# A nanobody against an antibiotic biosynthesis monooxygenase

The starting design is a 113-residue nanobody that lies across helices and strands of an antibiotic biosynthesis monooxygenase from an Oscillospiraceae bacterium. All structures and binding effects described here are predicted by computation, not observed in experiments.

Target: MSEVKNIHKKGDNIMTPYTIYVIYSCIPGKREAFLQAMADAGIAEKVRAEDGCIFYDYYIPLDNDNDILLLEKWESKEHQQKHCEQPHMALLRSMKPEYVADGRMGEFKLL

Starting design: DVQLQASGGGSVQAGGSLRLSCVASQNLYPNYPLGWYRQVPGSQRERVALITDGGTKYAGSVEGRFTISRDNAKNSIYLQMNNLKPEDSAVYYCRADLYAVYWGQGTQVTVSS

Predicted structure:
């Protein structure tokens, strides 16, 4: 009669934190209006309440009147992918043509 | 990563028509804003048409002459351009708004008098 070792390895499903940046290049003169529209819609608060959101923060460059930097950190890439499907993200996307001339994203490592 | 492939440009006489097409490399969900922009040398890109869940919008200079549409089954965006004028000559770019902004490579439209 064999005895099965009951060693449970819960680390097999290691979540790898997923950190991205987004740069919104706003239409000239529209940056403050975009920030206000996002605040009025409660976008940041809703995102921060999502499962797996570690942070979701906006930053304003000191020497640029049009750009907004967004930094996001998620417990995993899967969490960030589910985030993209939320109703408040669809609302945010609907605002972009009126405020955003261009936008880019990338990922990088943060501690 | 979304790639957009624009086509359908060409040369046409004033009063003519062209239909531009833009095919995406992946599904364009119905709530993605999609648009057509144009650019002449030395100027910024100008929005000519936008389609969203809330309907369509057009630049005043093309209203009544241009029609934007989408076919989600074909991952495609279209711009029907009627009664073309020389001032419509430009490179036309499709745009899709996800968490980043994605652009097609452009297609030249040239309208001669």
């Amino acid at each position: 009669m064999s005895e099965v070792k009951n060693i449970h390895k819960k680390g097999d499903n290691i979540m790898t934190p997923y950190t991205i940046y987004v740069i919104y290049s706003c239409i000239p003169g529209k940056r403050e209006a975009f920030l206000q529209a996002m605040a009025d819609a409660g976008i940041a608060e809703k995102v921060r309440a999502e499962d797996g959101c570690i942070f979701y923060d906006y930053y304003i460059p000191l020497d640029n009147d049009n750009d907004i930097l967004l930094l996001e950190k998620w417990e995993s890439k899967e969490h960030q992918q589910k985030h993209c499907e939320q109703p408040h993200m669809a609302l945010l996307r609907s605002m972009k043509p009126e405020y955003v001339a261009d936008g880019r994203m990338g990922e990088f490592k943060l501690l | 990563d979304v790639q957009l492939q624009a086509s359908g440009g060409g040369s046409v006489q004033a009063g003519g028509s062209l239909r531009l097409s833009c095919v995406a490399s992946q599904n364009l969900y119905p709530n993605y804003p999609l648009g057509w922009y144009r650019q002449v040398p030395g100027s910024q890109r100008e929005r000519v048409a936008l389609i969203t869940d809330g309907g369509t919008k057009y630049a005043g200079s093309v209203e009544g002459r241009f029609t934007i549409s989408r076919d989600n089954a074909k991952n495609s965006i279209y711009l029907q351009m009627n009664n073309l004028k020389p001032e419509d000559s430009a490179v036309y770019y499709c745009r899709a708004d996800l968490y980043a902004v994605y652009w097609g490579q452009g297609t030249q439209v040239t309208v001669s008098s």

Residues are numbered sequentially along each chain, not by an antibody scheme. The nanobody's CDR1 rests on the target's helical A90, R93 and P97, while its R47 and K57 form salt bridges with target E98. CDR3 runs past target K96 and along the strand from A101 to M105.

Each mutant is made from, and compared with, the template, meaning the best design so far. All substitutions are in the nanobody.

## 1. N31→I + Y99→W

In CDR1, N31 touches target A90 and hydrogen-bonds to R93. In CDR3, Y99 lies against target C84 and M105, its backbone bonded to K96. The prediction for this pair is, in two words, far worse. No reliable pose emerges. Isoleucine cannot accept the arginine's hydrogen bond and tryptophan may be too bulky, but their effects cannot be separated.

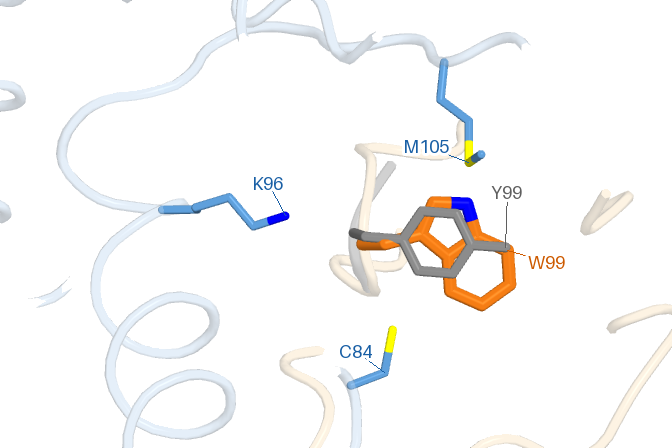
Y99→W beside target C84, K96 and M105, with the old side chain gray, the new one orange and target residues blue. Dashes in these pictures mark polar contacts in a single prediction; a bond that most other predictions lack is treated as absent in the text.

## 2. L98→I + Y99→K

Both residues hydrogen-bond to target K96 through their backbones, and Y99 also touches C84 and M105. If these substitutions are introduced, the predicted verdict is severe impairment. The mutant finds no convincing placement. Isoleucine's branch near the backbone could strain the loop, though neither change is tested alone here.

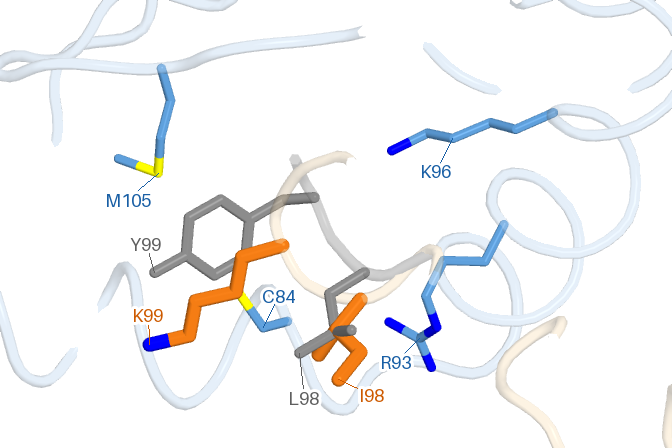
L98→I + Y99→K, overlaid on the template's pose near target C84, R93, K96 and M105.

## 3. P33→K

P33, in CDR1, nestles against target R93 and P97. Given lysine here, the mutant is expected to fall far short of the template. Its position on the target becomes uncertain. A long, positive side chain plausibly suits neither the tight space nor the neighboring arginine.

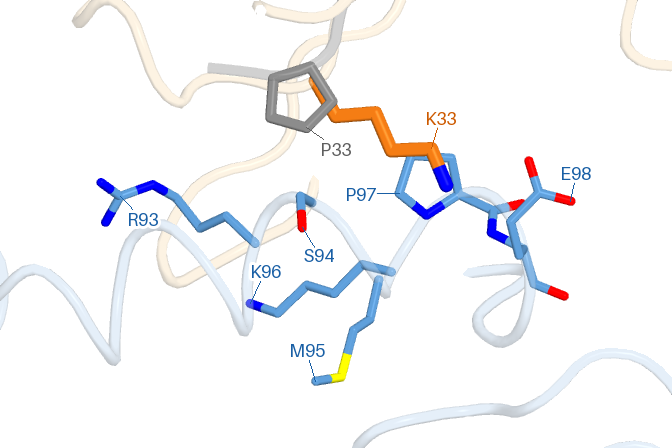
P33→K, overlaid on the template's pose along target R93 to E98.

## 4. P33→L

Leucine replaces the same proline against target R93 and P97. In short, predicted binding is much worse. Again there is no dependable pose. Since leucine is uncharged, the likelier common cause is the loss of proline's compact shape and backbone rigidity.

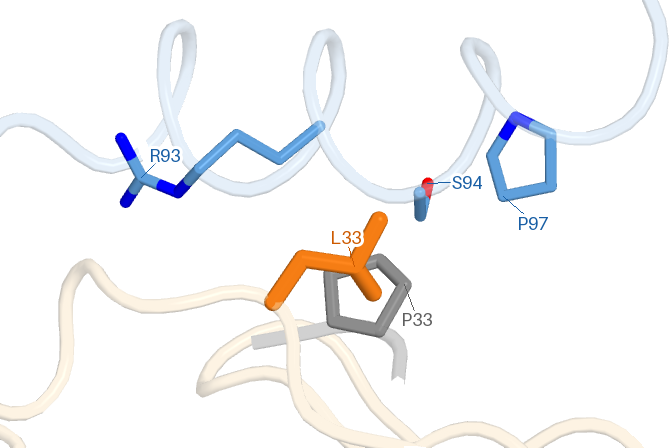
P33→L beside target R93, S94 and P97.

## 5. N31→D + L98→A

N31 contacts target A90 and R93, while L98 holds K96 through its backbone. With both substitutions, the computed verdict is improvement. D31 stays against A90 and turns the hydrogen bond with R93 into a salt bridge, and A98 keeps the backbone bond. Charge pairing is an attractive explanation, but the smaller residue at 98 may also help. This mutant becomes the template.

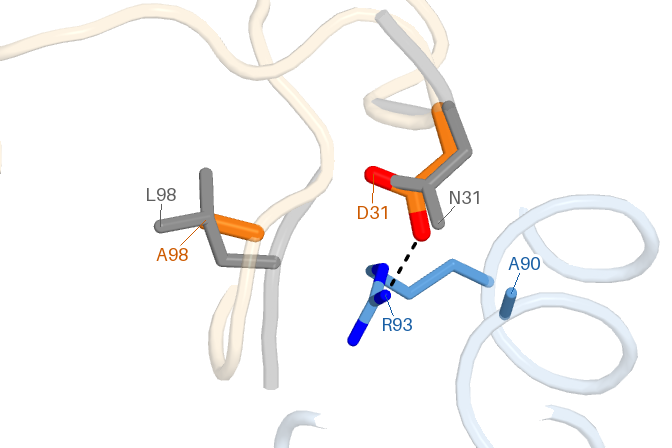
N31→D + L98→A, with target A90 and R93.

## 6. Y99→N

In the new template, Y99 reaches into a pocket of target I20, V22, E72, H83, C84 and M105, hydrogen-bonding to E72 and, by its backbone, to K96. Given asparagine, the mutant is expected to roughly equal the template. N99 retains only the M105 contact. The contacts do not explain why losing so much costs so little. The template keeps Y99.

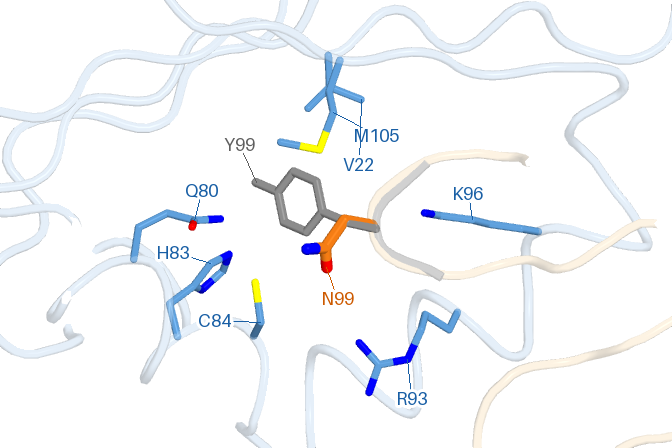
Y99→N among target V22, H83, C84, K96 and M105.

## 7. D31→G + L50→F

D31 touches target A90 and pairs with R93, and L50, in CDR2, rests on target P97. Summed up, the prediction is far worse. No trustworthy complex forms. Glycine gives up the salt bridge and may loosen CDR1, while phenylalanine may crowd P97. Either could be responsible.

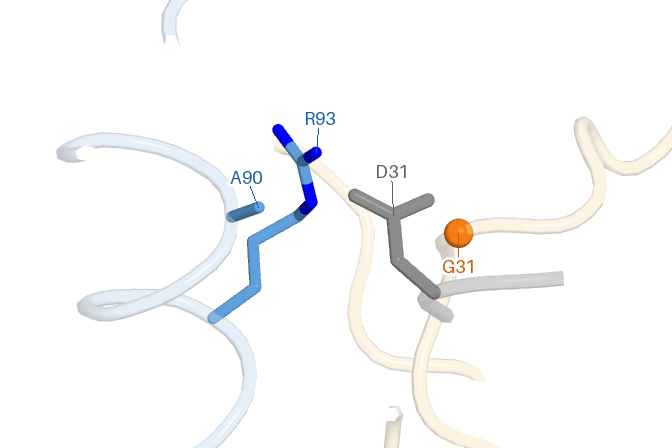
D31→G beside target A90 and R93.

## 8. A100→I

A100, in CDR3, touches target R104. If isoleucine is introduced, the modelled verdict is improvement. I100 spreads over target G103, R104 and M105, and the loop's contacts shift. Nanobody W103 gains a hydrogen bond to the backbone of target A101 as R95 loses its own. Nanobody V101 loses its backbone bond to target G103, and Y99 leaves target I20. Broader nonpolar coverage of the strand probably outweighs these losses. I100 joins the template.

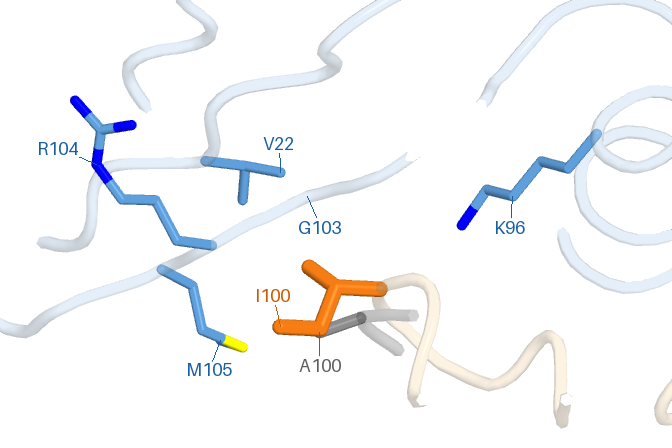
A100→I near target G103, R104 and M105.

## 9. Y102→L

Nanobody Y102 only grazes target M105. Given leucine, the mutant is expected to bind about as well as the template. L102 makes no lasting contact, suggesting that this position is peripheral. The template is unchanged.

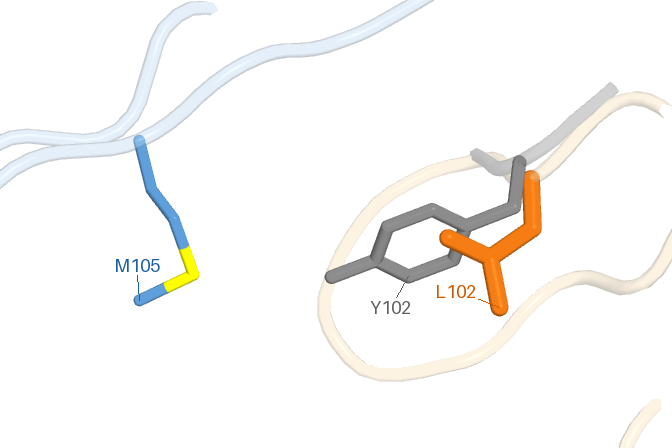
Y102→L near target M105.

## 10. D31→E + I100→E

D31 meets target A90 and R93, and I100 covers target G103 to M105. Put briefly, the computed result is far worse. E31 keeps the salt bridge but leaves A90. E100 touches R104 and M105 and bonds to the M105 backbone, but leaves G103. Nanobody V101 regains its bond to target G103, and Y99 trades target H83 for I20.

E100 forms no salt bridge with R104, so it may bury an unpaired charge. The extra length at 31 could also disturb the fit.

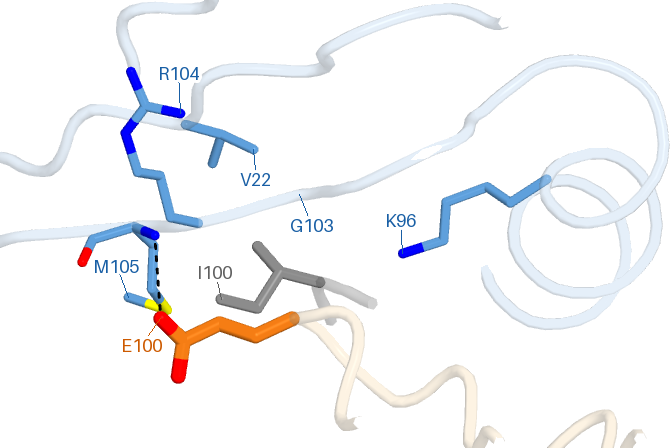
I100→E near target K96, G103, R104 and M105.

## 11. Y32→D + P33→S

Both CDR1 residues lie against target R93, and P33 also meets P97. With these substitutions, the predicted verdict is heavy impairment. Yet D32 gains a salt bridge with R93, and S33 bonds to that arginine's backbone while still touching P97. New polar bonds apparently cannot repay what is lost, perhaps proline's rigidity, although the aspartate may share the blame.

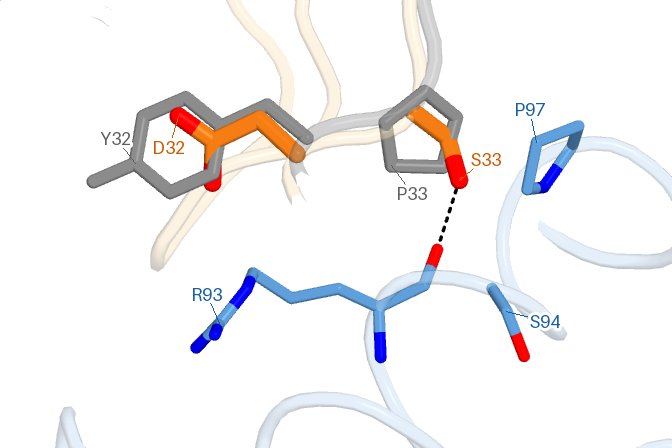
Y32→D + P33→S beside target R93, S94 and P97.

## 12. Y29→F + Y32→T

In CDR1, Y29 has no steady hold on the target, while Y32 leans on target R93. Given this pair, the mutant is expected to surpass the template. F29 settles against target C84, E85 and R93, and T32 merely brushes R93. Shedding a hydroxyl may make the ring at 29 easier to bury, and the smaller residue at 32 may give it room. Both are carried into the template.

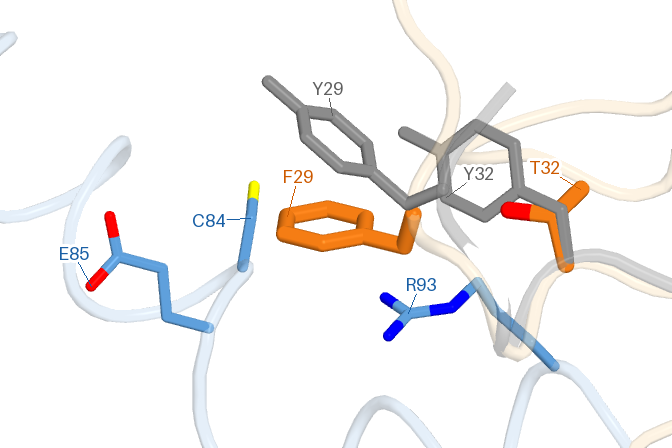
Y29→F + Y32→T beside target C84, E85 and R93.

## 13. P33→Y + L50→F

P33 and L50 both touch target P97, and P33 also meets R93. In brief, predicted binding is much worse. Y33 keeps only P97, F50 has no stable contact, and nanobody R47 loses its salt bridge with target E98, although Y99 regains target I20. The larger rings probably do not fit around P97 and shift the neighboring framework.

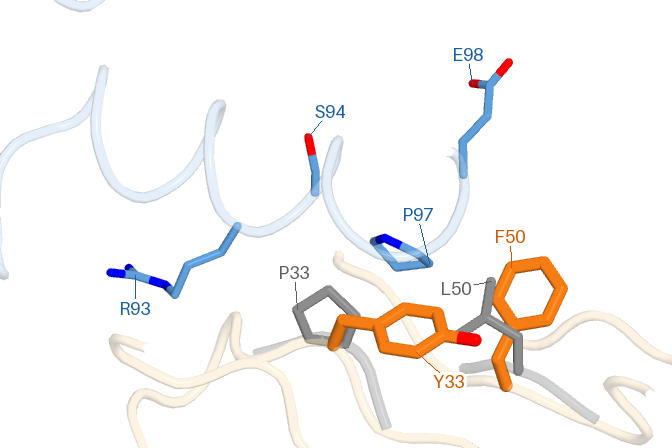
P33→Y + L50→F around target R93, S94, P97 and E98.

## 14. Y99→K

Y99 now contacts target V22, E72, H83, C84, M89 and M105, with hydrogen bonds to E72 and H83 and its backbone bond to K96. If lysine is introduced, the computed verdict is essentially no change. K99 keeps the backbone bond and the M105 contact and forms a salt bridge with E72, which may offset the lost ring.

This casts suspicion on L98→I in mutant 2, though that template was different. Y99 stays.

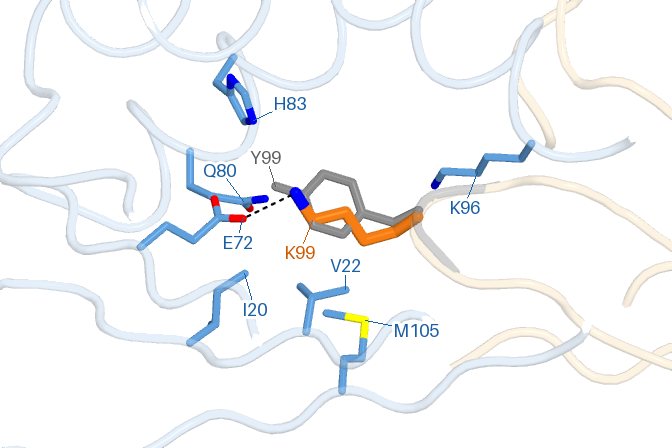
Y99→K among target V22, E72, H83, K96 and M105.

## 15. P33→E + V101→F

P33 sits against target R93 and P97, and nanobody V101 against target V100 and D102. Given both substitutions, the mutant is expected to fall far below the template. No credible pose remains. Losing proline could suffice, as earlier single mutants suggest, so the effect of F101 is unknown.

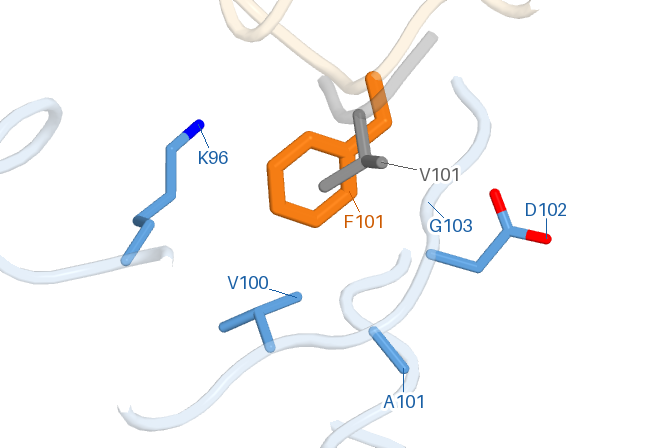
V101→F beside target K96 and V100 to G103.

## 16. Y102→I

Nanobody Y102 still only skims target M105. In a word, the prediction for isoleucine is neutral. Like leucine, it makes no sustained contact, again suggesting that this side chain contributes little. The template is retained.

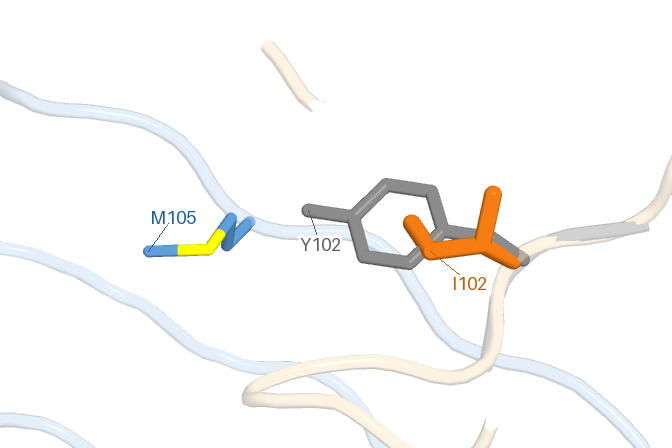
Y102→I near target M105.

## What the target asks of a binder

The best design is mutant 12, which carries Y29→F + N31→D + Y32→T + L98→A + A100→I. It has a confidently modelled interface and is predicted to bind far better than the starting design.

Final design: DVQLQASGGGSVQAGGSLRLSCVASQNLFPDTPLGWYRQVPGSQRERVALITDGGTKYAGSVEGRFTISRDNAKNSIYLQMNNLKPEDSAVYYCRADAYIVYWGQGTQVTVSS

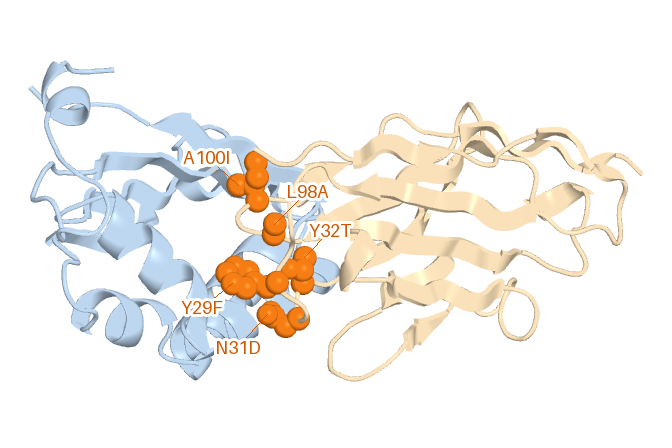
The final complex, with the target pale blue, the nanobody pale orange and the substituted side chains as orange spheres.

Around target R93, the predictions favor proline at nanobody position 33, since every mutant lacking it fares far worse. They also favor aspartate at 31 to pair with the arginine, and phenylalanine at 29 against target C84 and E85, with threonine at 32. These last three choices each arrive alongside another substitution, so their individual worth is uncertain. Nanobody L50 and R47 complete the hold on target P97 and E98.

In CDR3, the clearest predicted gain comes from hydrophobic isoleucine at 100, covering target G103 to M105. Alanine suffices at 98, where the backbone binds target K96, and nanobody R95, D97, V101 and W103 secure the stretch from target K96 to D102. Tyrosine fills the pocket at 99, but asparagine and lysine do about as well. Position 102 is similarly tolerant.

The predictions argue against replacing P33 and, less directly, against an aromatic ring at 50 or glutamate at 100. Close fit and loop shape appear to matter more here than added polar bonds.